Student: The target is a winged helix-turn-helix domain-containing protein from Acinetobacter: MSNLMNPAHIEIFKRFMAVIKAVNSLRVATRSEINKIALPNLSSRSAQRYLSELVDEGYLRYIGNPRSEYRYFITDKARELFQSLLKSGGNDA

The starting design is a 91-residue minibinder: SKFLGRYKTKRYDLLEEAKKTKDYDKALKKIEKLMKQLKKDSKEEKKEVKEEEIEEFEEDVKDLKNALSRGIGMVMMWKEEYEAEKKKKNQ

This is the structural model for those sequences.
Amino acid sequence: MSNLMNPAHIEIFKRFMAVIKAVNSLRVATRSEINKIALPNLSSRSAQRYLSELVDEGYLRYIGNPRSEYRYFITDKARELFQSLLKSGGNDA
Amino acid sequence: SKFLGRYKTKRYDLLEEAKKTKDYDKALKKIEKLMKQLKKDSKEEKKEVKEEEIEEFEEDVKDLKNALSRGIGMVMMWKEEYEAEKKKKNQ
């Protein structure tokens, strides 16, 4: 099992993981869906900025335009980097 | 933009290096050093920012600090997975 993470970064990383898991579970997720599931304490503006940062970092991509709500996907890079974390939905005997 | 872009590039390069070399302790030290440098350099860069743009600049710096913190978490997760995988192979 994982050891304790550096306390200064734990909450930031928990939020990050929650977003990655939510988008992966939905396969395709809107900002509203991600906001509700993983970012319940953020305004829509703050959630939008957060998702934009994850796109810049290469963990998410999106389709859509400014007039419609963007639809977010996990990138192949994120899948490779989070492989064991994202496989948690497998059956255990 | 130029200031923020340089730090975004440095972050990207450090994470790619960590993934390639698997020297996670070294990467953690480098990211922490980069966070300290960002704090110092942002204070100096702020002096060149127009008064009406200061709030947005500070918000962008905060976002970049948070991105570096996510990088630390990522590297720590990679380290734990690597060490756990080694344990399984030795059993």
């Amino acid at each position: 099992m994982s050891n304790l993470m550096n306390p200064a970064h734990i909450e930031i990383f928990k939020r990050f993981m929650a977003v990655i898991k939510a988008v992966n579970s939905l396969r395709v997720a809107t900002r509203s869906e991600i906001n509700k599931i993983a970012l319940p304490n953020l305004s829509s503006r703050s959630a939008q900025r957060y998702l934009s940062e994850l796109v810049d970092e290469g963990y998410l991509r999106y389709i859509g335009n400014p007039r419609s709500e963007y639809r977010y996907f996990i990138t192949d890079k994120a899948r490779e980097l989070f492989q064991s974390l994202l496989k948690s939905g497998g059956n255990d005997a | 933009s130029k200031f923020l872009g340089r730090y975004k590039t440095k972050r990207y390069d450090l994470l790619e290096e960590a993934k390639k070399t698997k020297d996670y302790d070294k990467a953690l030290k480098k990211i922490e050093k980069l966070m300290k440098q960002l704090k110092k350099d942002s204070k100096e860069e702020k002096k060149e920012v127009k008064e009406e743009e200061i709030e947005e600049f500070e918000e962008d710096v905060k976002d970049l600090k948070n991105a570096l913190s996510r990088g630390i978490g990522m590297v720590m997760m990679w380290k734990e997975e690597y060490e756990a995988e080694k344990k399984k192979k030795n059993q």

Where do they meet?

Tutor: The binder's third helix lies across the target's hydrophobic F13, F16, L81 and F82, with the first two helices adding contacts. Around that patch are the target's M5 and H9 and its charged R49, E53, D56 and E57. Nothing here is measured; structures and outcomes alike are computed predictions. Each candidate is compared with the best design so far, the template.

Student: Is A67L a neutral change for binding?

Tutor: No, it's predicted to be very detrimental. In helix 3, A67 rests against the target's E57. With leucine, no reliable complex emerges, perhaps because there is room only for a small side chain.

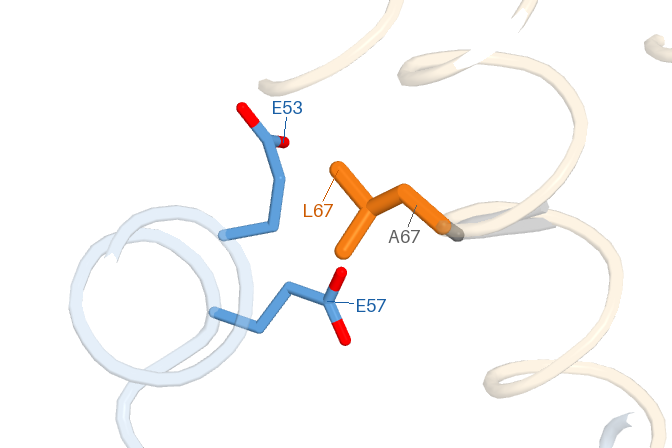
A67L laid onto the earlier pose near target E53 and E57, with the old side chain gray, the new one orange and target residues blue. Dashes in these pictures mark polar contacts in a single prediction; the discussion ignores those that don't recur across predictions.

Student: How does W78Y stack up against the template?

Tutor: Behind it, in the prediction. W78, also in helix 3, contacts the target's L81, and the tyrosine candidate can't be placed with confidence. A single ring may cover that leucine less well.

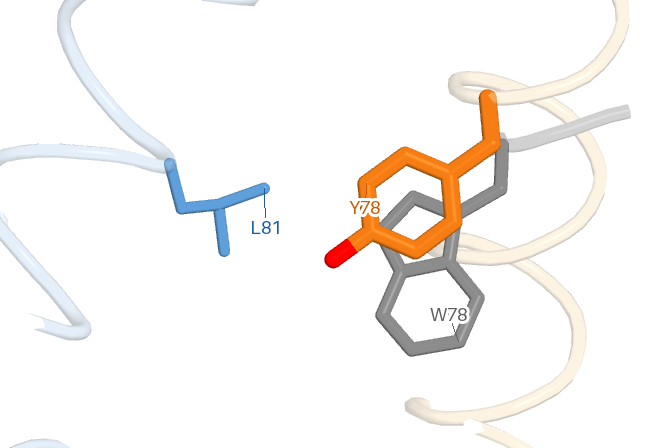
W78Y beside target L81.

Student: Would the binder bind better or worse after K19Y?

Tutor: Far better, as modelled. K19 in helix 1 touches the target's L81, while tyrosine reaches both E80 and L81. Its ring probably offers a broader packing surface, outweighing a lost salt bridge from binder E16 to target K77. This becomes the template.

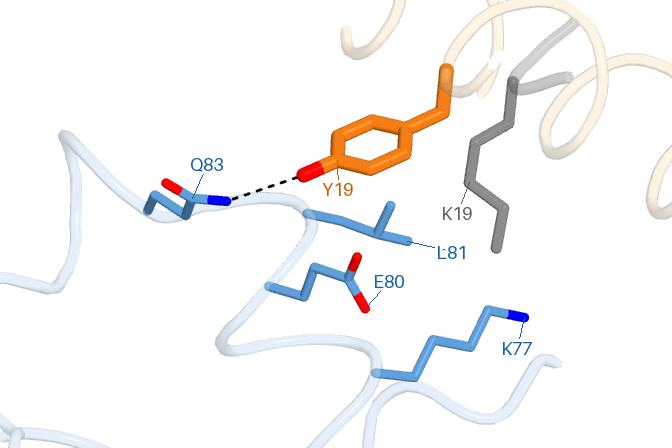
K19Y with target K77, E80, L81 and Q83.

Student: Does R70A/I72V make the binder stickier?

Tutor: No, it's expected to be much less sticky. In helix 3, R70 lies against the target's F16 and L54 and pairs with its E57, while I72 touches its H9. Shortening both leaves no dependable pose, and their effects can't be separated.

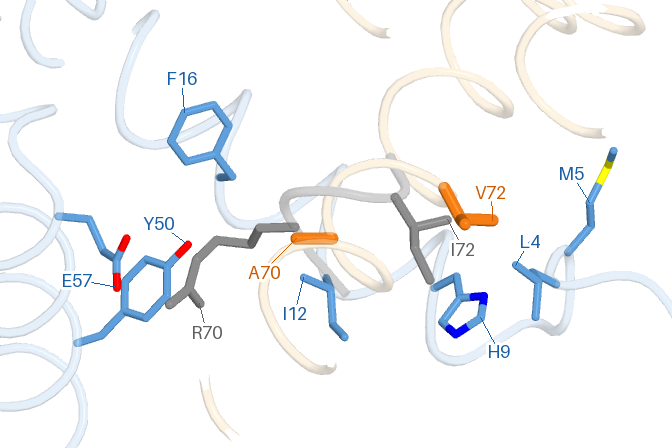
R70A/I72V among target M5, H9, F16 and E57.

Student: Is the M76V candidate a stronger binder?

Tutor: Yes, it's predicted to be stronger, and it becomes the template. This helix 3 position switches from the target's M5 to its L4, while binder S69 stops packing against target H9. Compact valine may suit that loop, though the contacts don't clearly explain the gain.

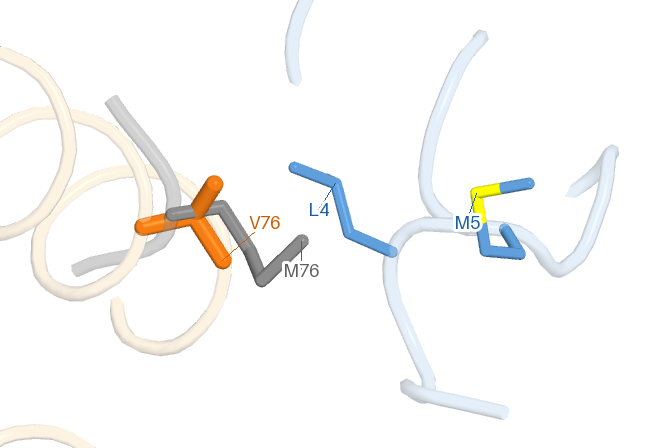
M76V beside target L4 and M5.

Student: Is E59K/V76F neutral?

Tutor: No, the computed effect is beneficial, and both changes carry forward. Valine touches only the target's L4, whereas phenylalanine spreads across M1, N3, L4 and M5. Earlier in helix 3, E59 only grazes target R49, while lysine lies against it. The wider hydrophobic contact is a plausible cause, but this pair can't assign credit.

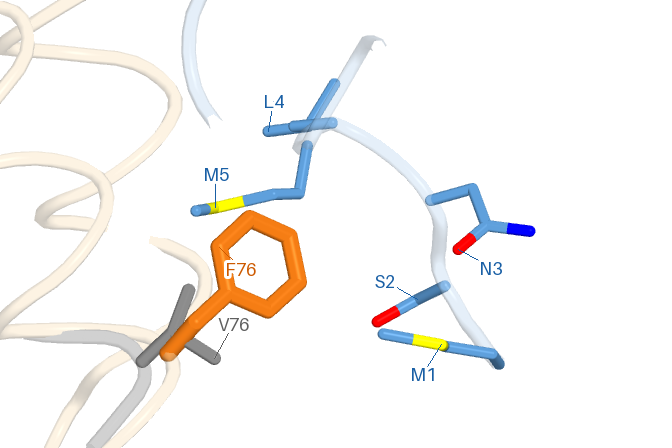
V76F with target M1 through M5.

Student: How does D63K compare with the template?

Tutor: It's predicted to fall behind. D63 in helix 3 forms a salt bridge with the target's R49, despite sitting near its negative E53. Lysine still touches E53 but loses the bridge. Binder E56 also loses R49, and binder K8 and R11 lose their contacts with target D56 and E57, respectively. Reversing the charge seems to unsettle a wider network.

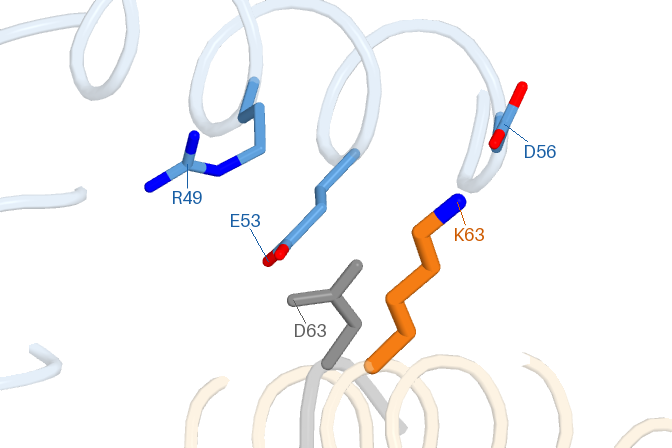
D63K near target R49, E53 and D56.

Student: Would binding be better or worse after D63I/F76L?

Tutor: Far worse, the prediction says. Isoleucine keeps contact with the target's E53 but can't pair with its R49, which also loses binder E56, K59 and D60. Leucine retains only L4 in the target's loop. Two regions lose contacts together, so either could be responsible.

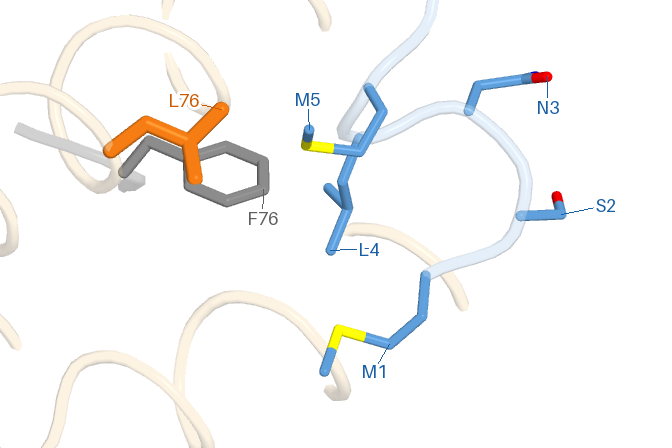
F76L with target M1 through M5.

Student: Does K59D make it stickier?

Tutor: No, it's modelled as about equally sticky, so lysine stays. Aspartate hardly reaches the target's R49, which lysine rests against, and binder F76 loses target L4. An opposite charge apparently buys little without a salt bridge. This tolerance hints that V76F drove the earlier paired gain.

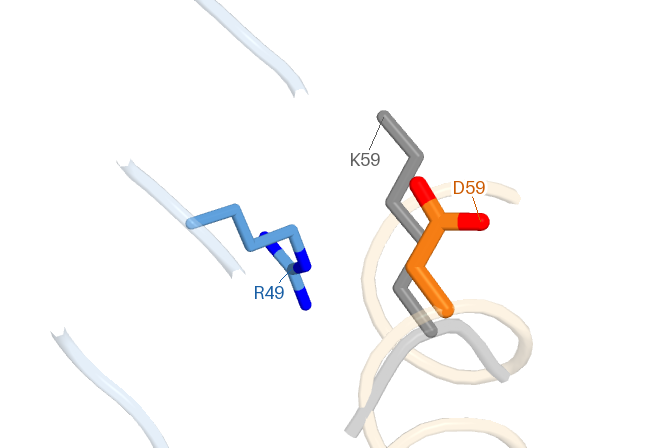
K59D beside target R49.

Student: Is S69E/R70K a stronger binder?

Tutor: No, it's predicted to be much weaker, with no trustworthy placement. S69 in helix 3 hydrogen-bonds to the target's H9 and touches its I12, while R70 now bridges to both target E53 and E57. Glutamate may crowd the serine's spot, or lysine may fail to replace arginine's broad charged end.

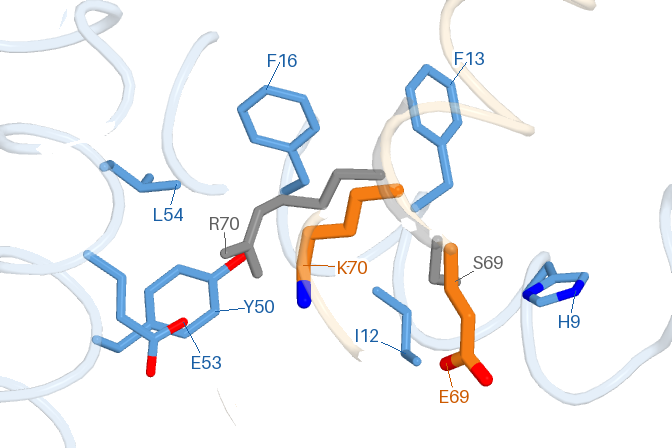
S69E/R70K laid onto the earlier pose, near target H9, I12, F16 and E53.

Student: Is R11Q neutral as far as binding goes?

Tutor: No, it's computed to be highly detrimental. From helix 1, R11 leans on the target's E57 and hydrogen-bonds to its Y59. Glutamine holds no lasting contact, and the bridge from binder K8 to target D56 goes too. Arginine's reach and charge may both matter here.

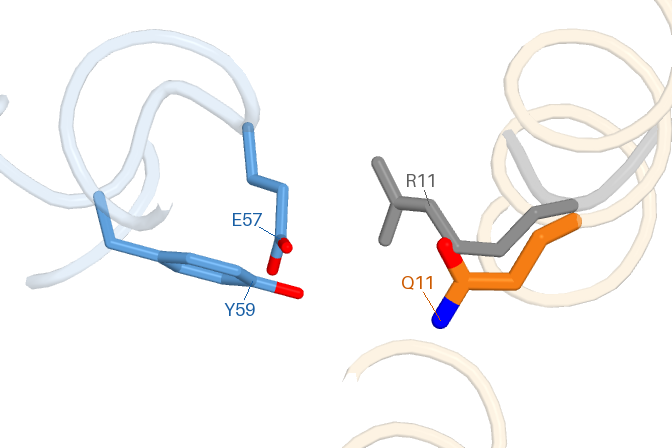
R11Q with target E57 and Y59.

Student: How does L28I/D63Q stack up?

Tutor: Behind the template in predicted binding. Position 28 in helix 2 has no steady target contact with either side chain. Q63 trades the bridge to target R49 for a hydrogen bond to target D56. Binder K8 and E56 lose their bridges, and binder M74 swaps target F16 for L81. That fits a need for negative charge at 63, though L28I could contribute.

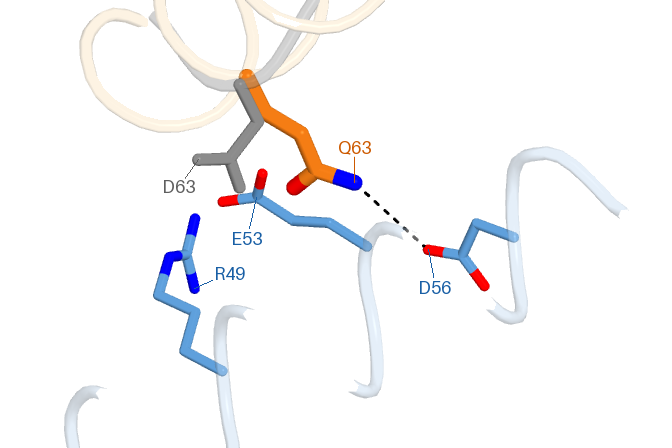
D63Q near target R49, E53 and D56.

Student: Would it bind better or worse after D25S?

Tutor: Neither, it's expected to be similar, and the template stays. Neither aspartate nor serine at this helix 2 position keeps hold of the target, so there is presumably little to gain or lose.

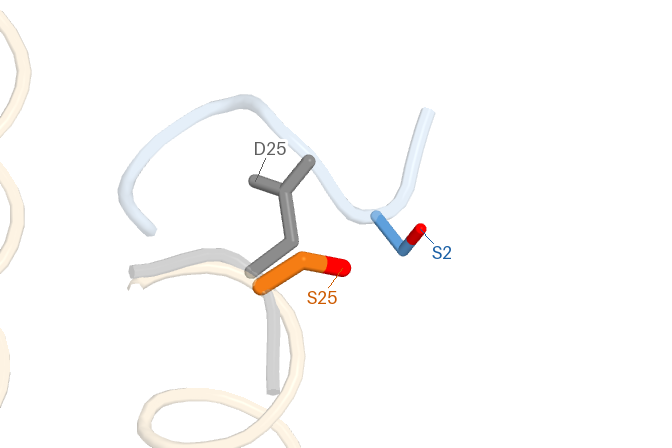
D25S with target S2.

Student: Does L28R/W78E make the binder stickier?

Tutor: No, far less sticky by prediction, and its pose is uncertain. W78 covers the target's L81 and, in this template, hydrogen-bonds to that residue's backbone. Glutamate is poorly suited to either job. L28 has no regular target contact, but a charge there might disturb the binder's own fold, so neither change takes sole blame.

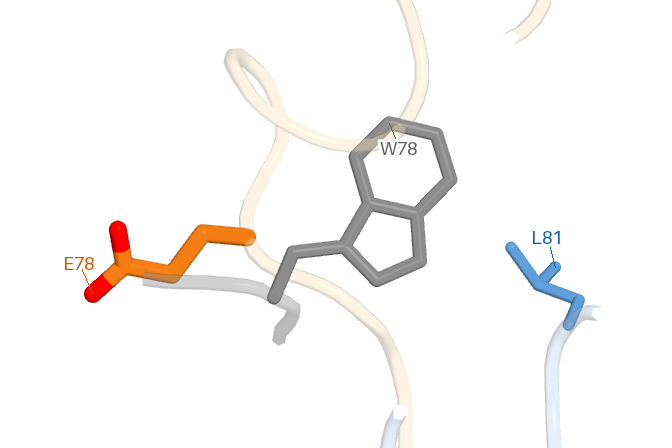
W78E beside target L81.

Student: Is the Y12W candidate stronger?

Tutor: No, it's modelled as a weaker binder. Y12 in helix 1 has no stable target contact, while tryptophan reaches the target's Y59, K77 and L81, and binder E16 regains its bridge to K77. However, binder E56 and D60 lose their bridges to target R49, and binder E81 leaves target S84. Added bulk here may compromise the fit elsewhere.

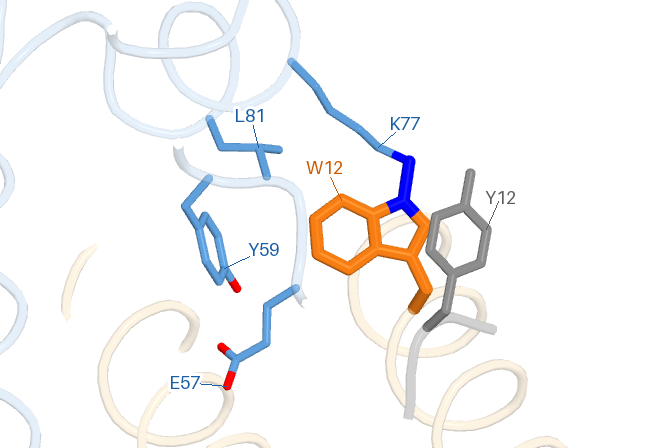
Y12W among target E57, Y59, K77 and L81.

Student: Is M35A a neutral change?

Tutor: No, the predicted harm is large. M35 reaches from helix 2 to the target's H9, and alanine loses that contact, probably because it is too short to meet the ring. A new contact between binder Y12 and target K77 doesn't compensate.

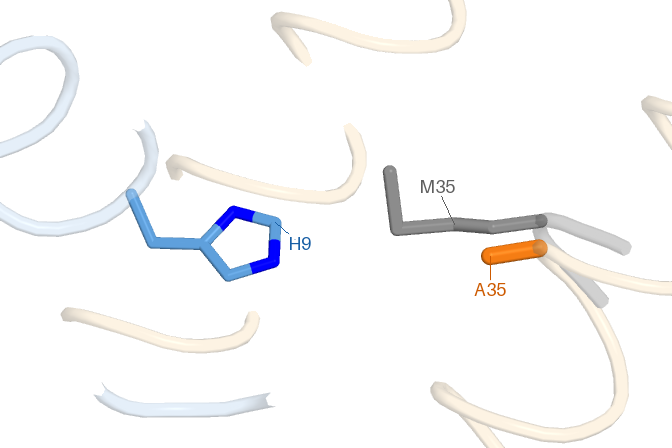
M35A beside target H9.

Student: How does F76L alone compare with the template?

Tutor: Far behind it, as computed. Phenylalanine touches the target's M1, N3, L4 and M5, but leucine touches only L4. With this change isolated, being hydrophobic looks insufficient: the loop seems to favor a broad aromatic face.

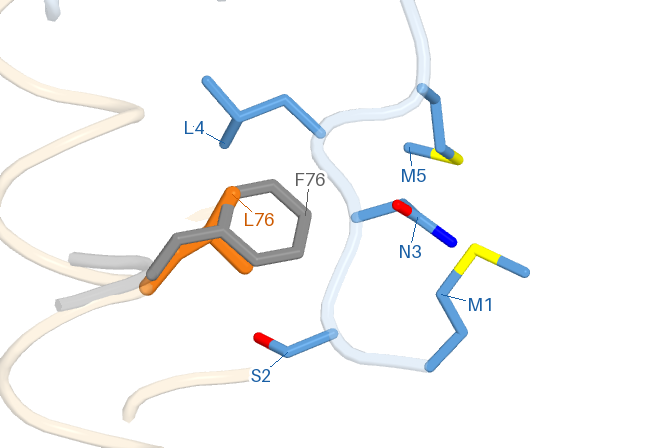
F76L alongside target M1 through M5.

Student: Would the binder bind better or worse after R70F?

Tutor: Much worse, according to the prediction. Arginine combines packing against the target's F16 and L54 with bridges to its E53 and E57. Phenylalanine instead meets the target's F13, F16 and M17, and the binder shifts. Binder R11 loses its hydrogen bond to target Y59, Y19 leaves target E80, and M35 leaves target H9. Arginine's bridges may help keep the whole interface aligned.

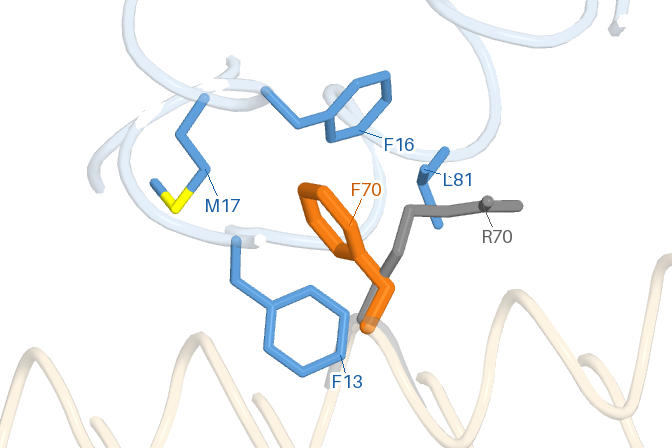
R70F with the old binder laid onto the new pose, near target F13, F16, M17 and L81.

Student: Which design is best overall?

Tutor: The one carrying K19Y/E59K/M76F, with position 76 reached by way of valine. It is predicted to bind far better than the start, with a confidently modelled interface: SKFLGRYKTKRYDLLEEAYKTKDYDKALKKIEKLMKQLKKDSKEEKKEVKEEEIEEFEKDVKDLKNALSRGIGMVFMWKEEYEAEKKKKNQ

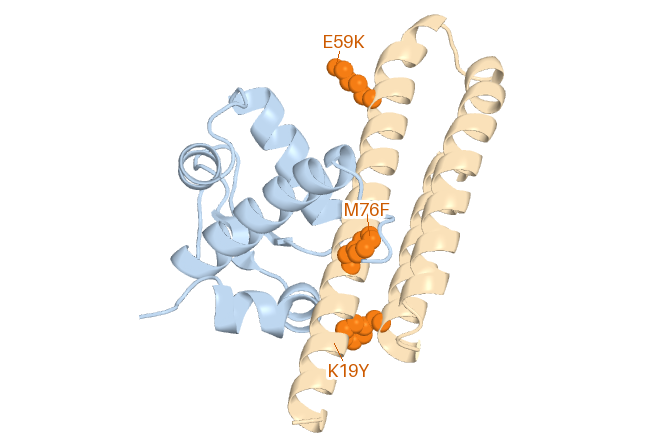
The final complex, with the target pale blue, the binder pale orange and side chains that differ from the start as orange spheres.

Student: So what does this target want from a binder?

Tutor: The predictions favor aromatic side chains at three binder positions: tyrosine at 19 against the target's E80 and L81, phenylalanine at 76 across its N-terminal loop, and tryptophan at 78 over its L81. They also favor methionine at 35, long enough to reach the target's H9.

On the polar side, they favor arginine at 70, packing against the target's F16 and L54 while pairing with its E53 and E57, and arginine at 11, reaching its E57 and Y59. Aspartate at 63, alongside binder E56 and D60, appears to suit the target's R49. Binder positions 25 and 59 tolerate the replacements tried.

They argue against extra bulk at binder positions 12 and 67, smaller side chains at 35, 76 and 78, and giving up the charges at 11, 63 and 70. A new local contact can come with weaker predicted binding when established contacts elsewhere are lost.